# Design review: a nanobody against a Citricoccus SIP domain-containing protein

The target is a SIP domain-containing protein from Citricoccus, possibly a single domain of it.

Target sequence: MSGASHFLFVGDHRDVELIARILATLPDTSYGQVFIEVPSDQCIVPIAAPQGMTVHWLLNSPQDAPAAPGDRALQALNAWAVEWMADHLTGHDLPYLMWVGCHGNLGVSERCRDLSAVNGELHLHHPHFH

Starting nanobody, numbered sequentially along the chain: EVQLVESGGGLVQPGGSLRLSCAASGFTVSFSYVAWFRQAPGKEREGVSGIIALLGDTYYADSVKGRFTISSDNAKNTVYLQMNSLRPEDTAVYYCARGYIPREVTLEPEEFDYWGKGTLVTVSS

Predicted structure:
């Protein structure tokens, strides 16, 4: 894994198994953020990750749309982008890989397209399952 | 620039073997979902096999299971398709394609955003 150090993962409860599998392959020098939206605290599970990777569990509310979760994850992605895509940061501060799930949430998909359009150096992976 | 270059196609007799190569540049094979597709004359492009090298996961269409093996050499940024026990119905142009690592794996063409030009495999007496 050449040159990789900064990672971003964003997902919902359906993405946890894949995110955990990817985190288990990362070098110990990896750092970054993991945001996982879940419908309740009973869905929170231990995830093995490099010391520099912080896992954030986002609890959605009863009003959220369970068929297309991801609104809390979108809020986290937007807040992350304010911090990490500010004009004063250089390109090497950006993640080597951004993996964003939340399949079916149109807001998440739109945000991913916008981020990719603004910075062509992003390695943003957002599977498009419609 | 993302590029995928297939090689290794040719004419082979039924029962024979070929190894196809997909040399990738502009992206890292191990952080991608890479697949082989094929298209016979007059037919739709169909998924053959896929690999997620980072996870060690491989996938095969039922028609090729037990005969074809997908693998990668991450140091060479290259994916291979070993094709054994070839049949006339395997005759097609074979394409390499790249997509994102999915939560649920499919071999549908819509899941892939970059494609090679293809390499022709002809299985005939």

Every structure and outcome here is a computed prediction, and no binding has been measured.

## 1. L54A

If L54A is introduced into the starting design, which is the first baseline, the predicted verdict for binding is severe impairment. The binder's L54, in CDR2, rests against I22 and T25 on a target helix. With alanine there, the model cannot place the binder reliably. A lone methyl group probably covers too little of this largely nonpolar patch.

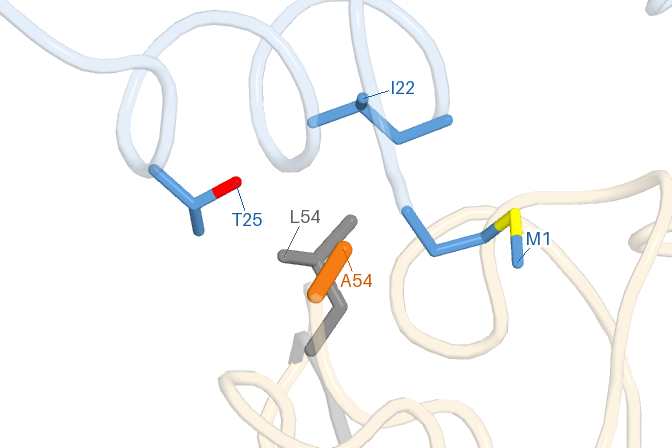
L54A beside target M1, I22 and T25, with the old side chain in gray, the new one in orange and target residues in blue. These views use one predicted model apiece and draw its polar contacts as dashes; the text follows the consensus of the predictions, so the two can differ.

## 2. L55E

The predicted annotation for L55E is strongly affinity-reducing. L55, also in CDR2, lies against target R21 and I22. Glutamate could in principle pair with the arginine, but no dependable complex emerges. The binder's D57 already forms a salt bridge with R21, so a second acid may add little while putting charge beside the hydrophobic I22.

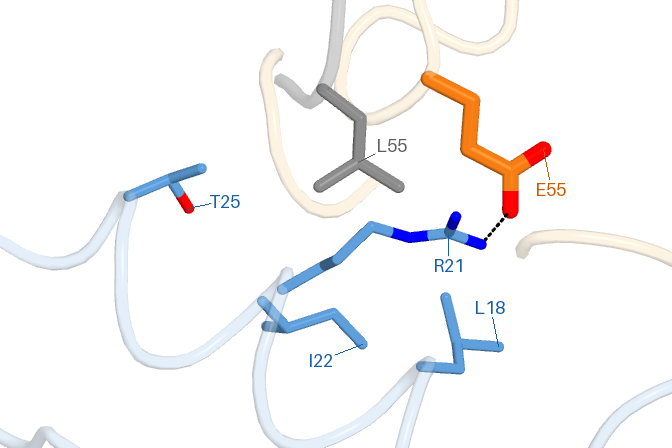
L55E with target L18, R21, I22 and T25.

## 3. L55M

In this model, L55M appears to leave the binder far worse at binding the target. Methionine keeps the position nonpolar, yet leucine's contacts with target R21 and I22 give way to an uncertain placement of the whole binder. This suggests that hydrophobicity alone is insufficient, and that the site prefers branched leucine to a longer, more flexible chain.

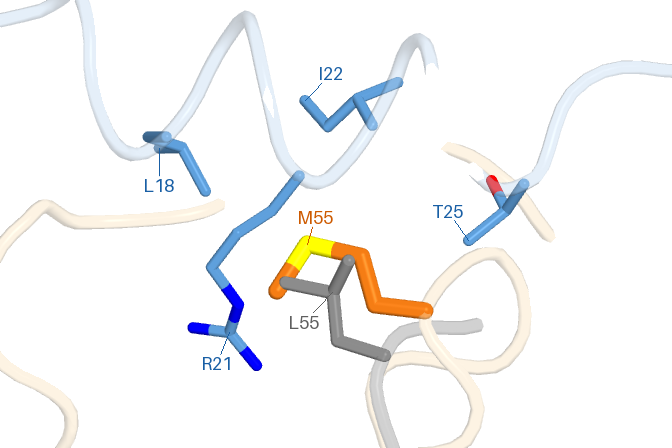
L55M with target L18, R21, I22 and T25.

## 4. R103Q

Swapped into the baseline, R103Q is predicted to impair binding sharply. The binder's R103, in CDR3, forms a salt bridge with target D15 and lies along target R14 despite their shared positive charge. Glutamine removes both the repulsion and the salt bridge, and the model finds no convincing arrangement. The pairing with D15 plausibly outweighs the cost of approaching R14.

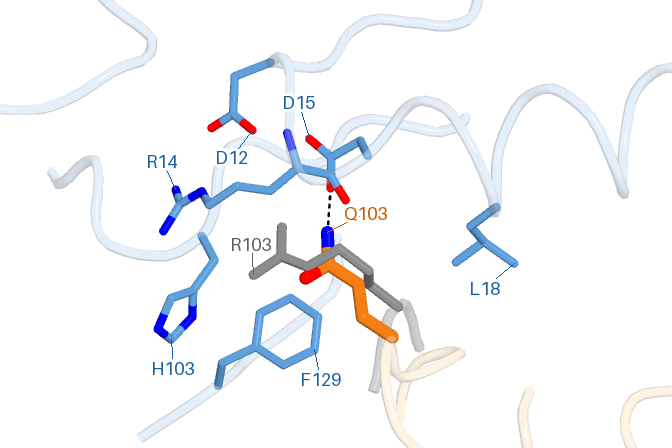
R103Q among target residues including R14, D15 and L18.

## 5. I101S

Were the binder to take on I101S, the expected result would be a large loss of binding. I101, in CDR3, touches target L18 and hydrogen-bonds through its backbone to target W99. Serine could offer the same backbone bond, but the variant has no well-defined binding mode. Losing the nonpolar bulk against L18 is the likely cause.

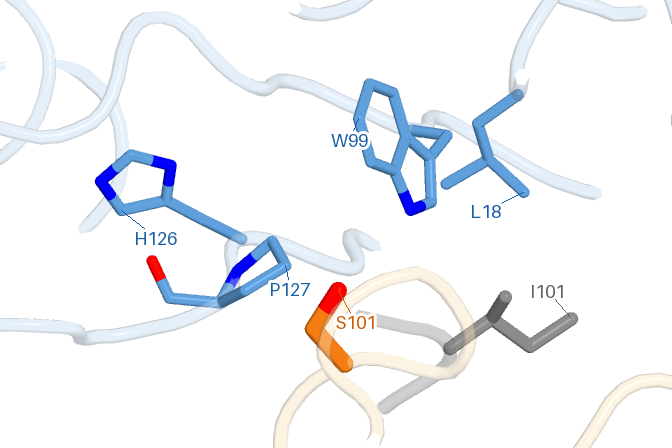
I101S laid onto the baseline pose, with target L18, W99, H126 and P127.

## 6. R103T

If R103T is introduced, the computed verdict is much weaker binding. Threonine is short and neutral, with neither arginine's reach along target R14 nor its charge for D15, and the complex becomes uncertain. Together with glutamine, it points to a need for a long, positive side chain, although length and charge are not tested separately.

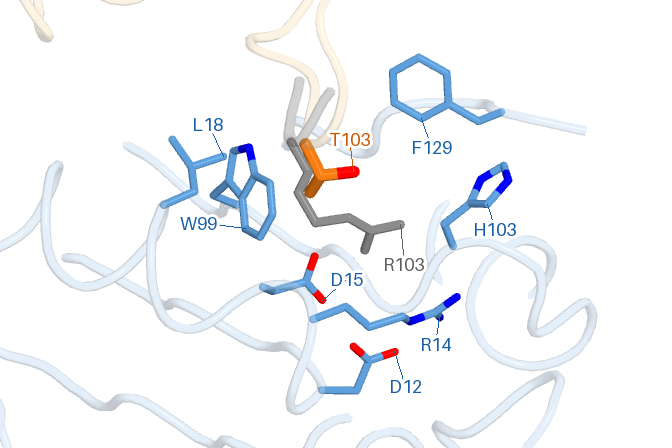
R103T laid onto the baseline pose, with target residues including R14, D15 and L18.

## 7. I101F

The computed annotation for I101F is strongly affinity-reducing. Phenylalanine offers target L18 more hydrophobic surface than isoleucine does, but the binder no longer settles into a trustworthy position. Since both serine and an aromatic ring fare badly, the space by target L18 and W99 seems to select for shape as well as nonpolar character.

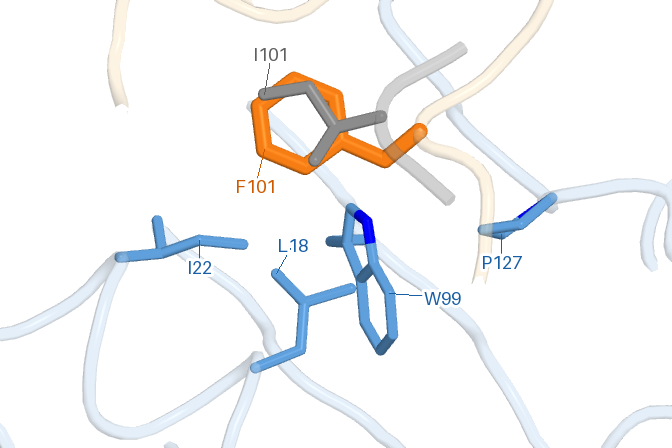
I101F with target L18, I22, W99 and P127.

## 8. L54E

In this model, L54E appears to leave the binder worse at binding, though the drop is smaller than with alanine. A carboxylate replaces the leucine that meets target I22 and T25, and the placement is too uncertain to assign new contacts. Glutamate's methylene groups may preserve some useful bulk, while its charge probably suits the patch poorly.

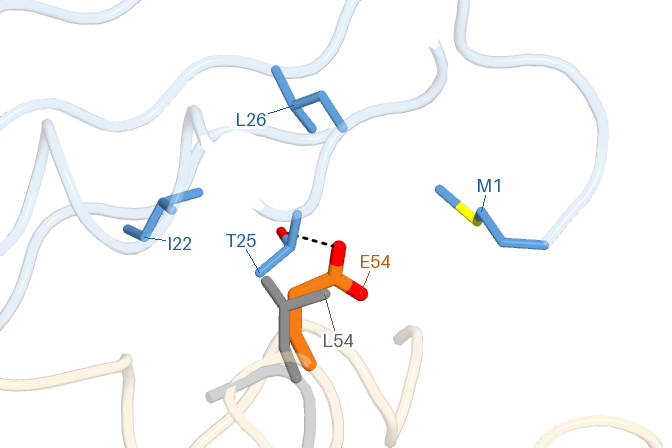
L54E with target M1, I22, T25 and L26.

## 9. L55Q

Swapped into the baseline, L55Q greatly impairs predicted binding. Glutamine brings a neutral, polar tip to the spot where leucine meets target R21 and I22, and no reliable complex results. Charge therefore cannot be the whole explanation at this position: glutamate, methionine and glutamine all lack leucine's compact, forked hydrocarbon shape. The starting design remains the baseline.

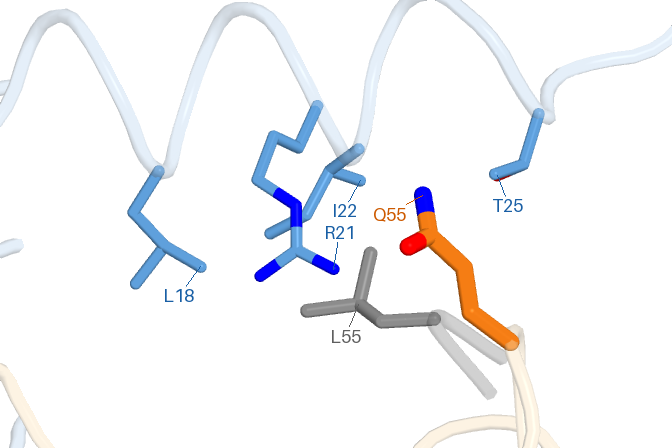
L55Q laid onto the baseline pose, with target L18, R21, I22 and T25.

## 10. Y100H

Were the binder to take on Y100H, the predicted result would be an improvement in binding. Y100, in CDR3, sits against target H125 and H126, where a strand runs into the terminal loop. Histidine keeps those contacts, adds one with target P127 and hydrogen-bonds to the backbone of H126. Its smaller ring, which carries its own polar atoms, may fit closer to that backbone. Y100H joins the baseline.

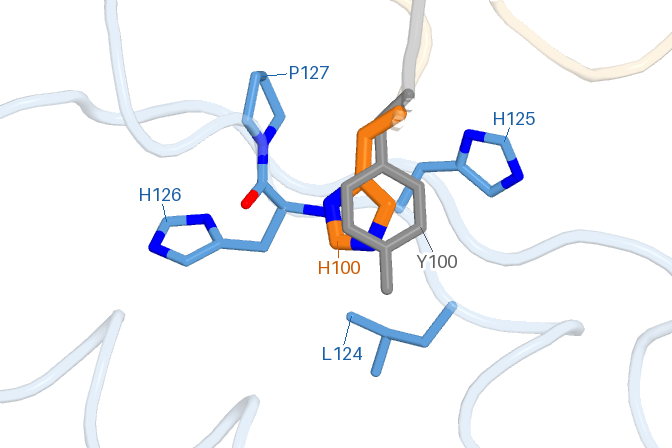
Y100H with target L124, H125, H126 and P127.

## 11. T28W

If T28W is introduced, the modelled verdict for binding is essentially no change. T28, in CDR1, hydrogen-bonds to target Y96 in the starting design but only grazes it in the current baseline. Tryptophan forms a hydrogen bond to Y96 and leans on both Y96 and target H123, while the binder's F31 regains contact with target F7. Why these added contacts bring no benefit is unclear. The baseline keeps T28.

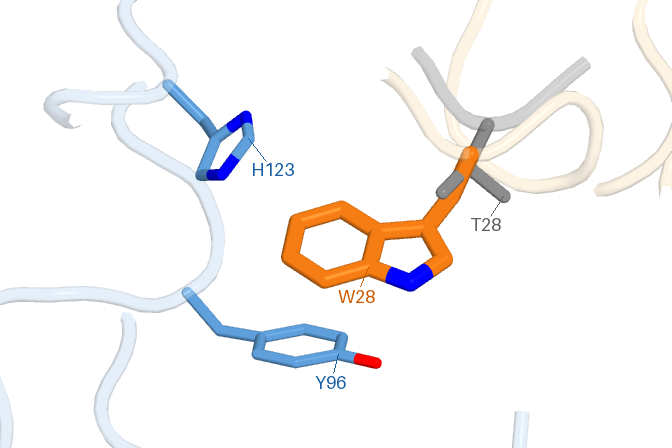
T28W with target Y96 and H123.

## 12. G26K

The predicted annotation for G26K is affinity-neutral. Neither glycine nor lysine at this CDR1 position makes a lasting contact with the target, so the added charge probably stays in solvent. The replacement is not carried forward.

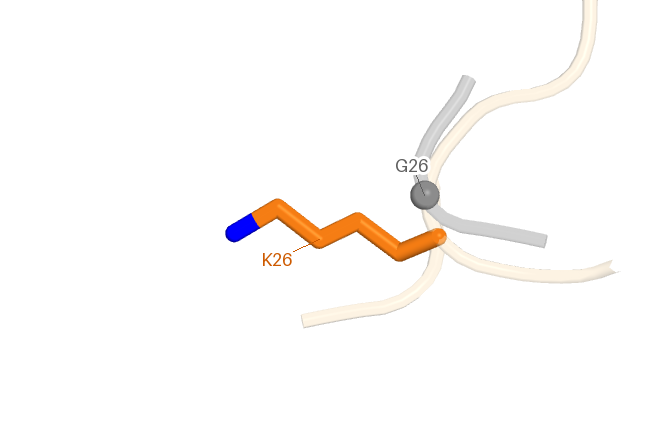
G26K, with no target residue close enough to be drawn.

## 13. L54I

In this model, L54I appears to leave the binder better at binding the target. Leucine's contacts with target I22 and T25 are exchanged for a hydrogen bond from the backbone of I54 to T25. In CDR1, the binder's F31 gains contacts with target F7 and F9 and a backbone hydrogen bond to target H123.

Unlike alanine or glutamate, isoleucine preserves both leucine's size and its nonpolar character. Branching nearer the backbone may shift how the binder sits, which would account for changes in a neighboring loop. The baseline now carries Y100H and L54I.

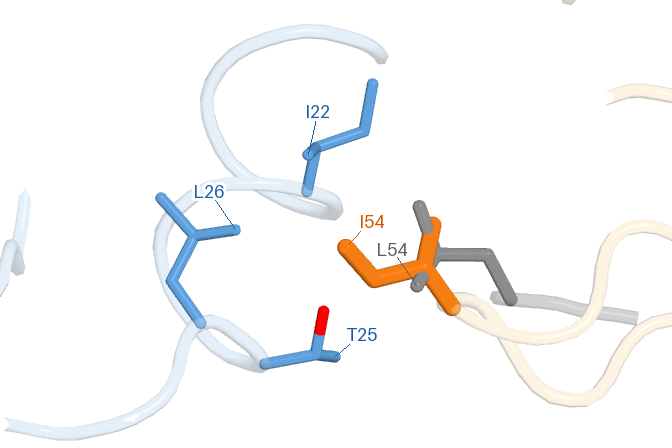
L54I with target I22, T25 and L26.

## 14. I101P

Swapped into the baseline, I101P is expected to impair binding severely. By now I101 touches target L18 and H125, and its backbone hydrogen-bonds to target W99 and H125. With proline, the model loses any clear placement. Proline has no amide hydrogen and restricts the backbone, so it may disrupt those bonds as well as giving up isoleucine's shape, as serine and phenylalanine do. I101 stays.

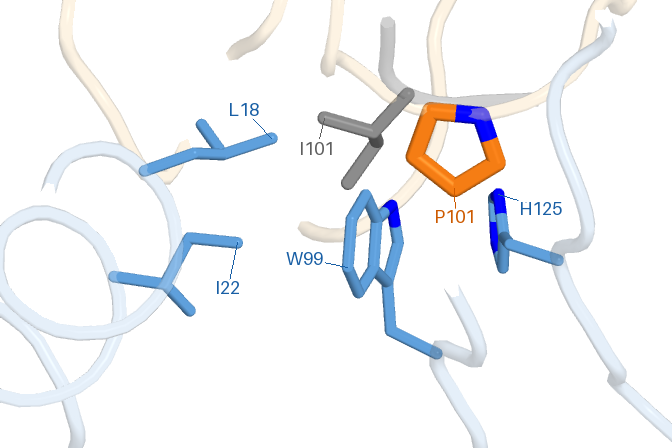
I101P laid onto the baseline pose, with target L18, I22, W99 and H125.

## 15. S32G

Were the binder to take on S32G, the computed result would be stronger binding. S32, in CDR1, hydrogen-bonds to target H123, whereas glycine loses that bond and only brushes target H125. These contacts do not explain the gain. Glycine may give the neighboring F31 more freedom to settle against the target, but that is conjecture. S32G is kept.

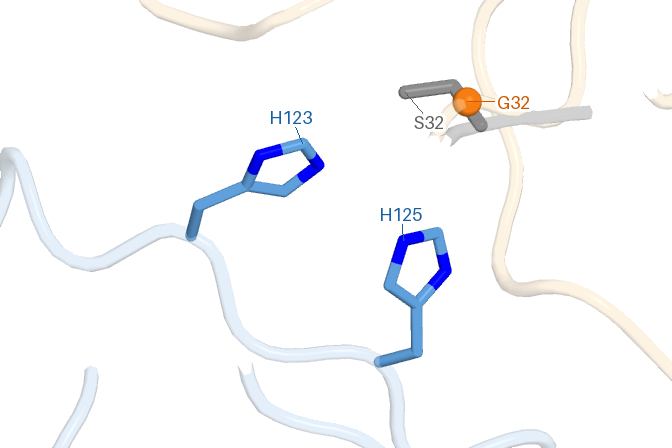
S32G with target H123 and H125.

## The resulting design

The best design combines S32G, L54I and Y100H. Its interface is modelled with confidence, and it is predicted to bind far better than the starting nanobody.

Final sequence: EVQLVESGGGLVQPGGSLRLSCAASGFTVSFGYVAWFRQAPGKEREGVSGIIAILGDTYYADSVKGRFTISSDNAKNTVYLQMNSLRPEDTAVYYCARGHIPREVTLEPEEFDYWGKGTLVTVSS

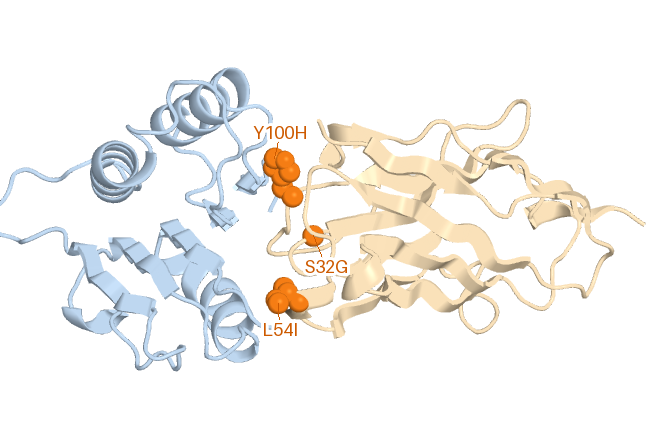
The whole final complex, with the target in pale blue, the binder in pale orange and the replacements S32G, L54I and Y100H as orange spheres.

## What this target wants from a binder

Along the target helix, the predictions favor branched aliphatic side chains. In the final design, binder I54 meets target I22 and L26 and bonds through its backbone to T25, while binder L55 covers R21 and I22. Binder I101 contacts target L18 and H125, with backbone bonds to W99 and H125. Salt bridges flank this patch: binder R103 pairs with target D15, and binder D57, never varied, with target R21.

At the target's C-terminal stretch, the predictions favor histidine over tyrosine at binder position 100, and glycine over serine at 32. The binder's aromatic F31 nestles among target F7, F9, L97, M98, H123 and H125. Binder F27 touches target H123, E104 meets H130, and E110 and E111 meet F129. These residues, like F31, are supported by modelled contacts alone.

The predictions argue against shrinking position 54 or making it acidic, putting unbranched chains at 55, exchanging I101 for a small polar, aromatic or backbone-restricting residue, and neutralizing R103. Extra bulk at 28 and positive charge at 26 bring no predicted gain.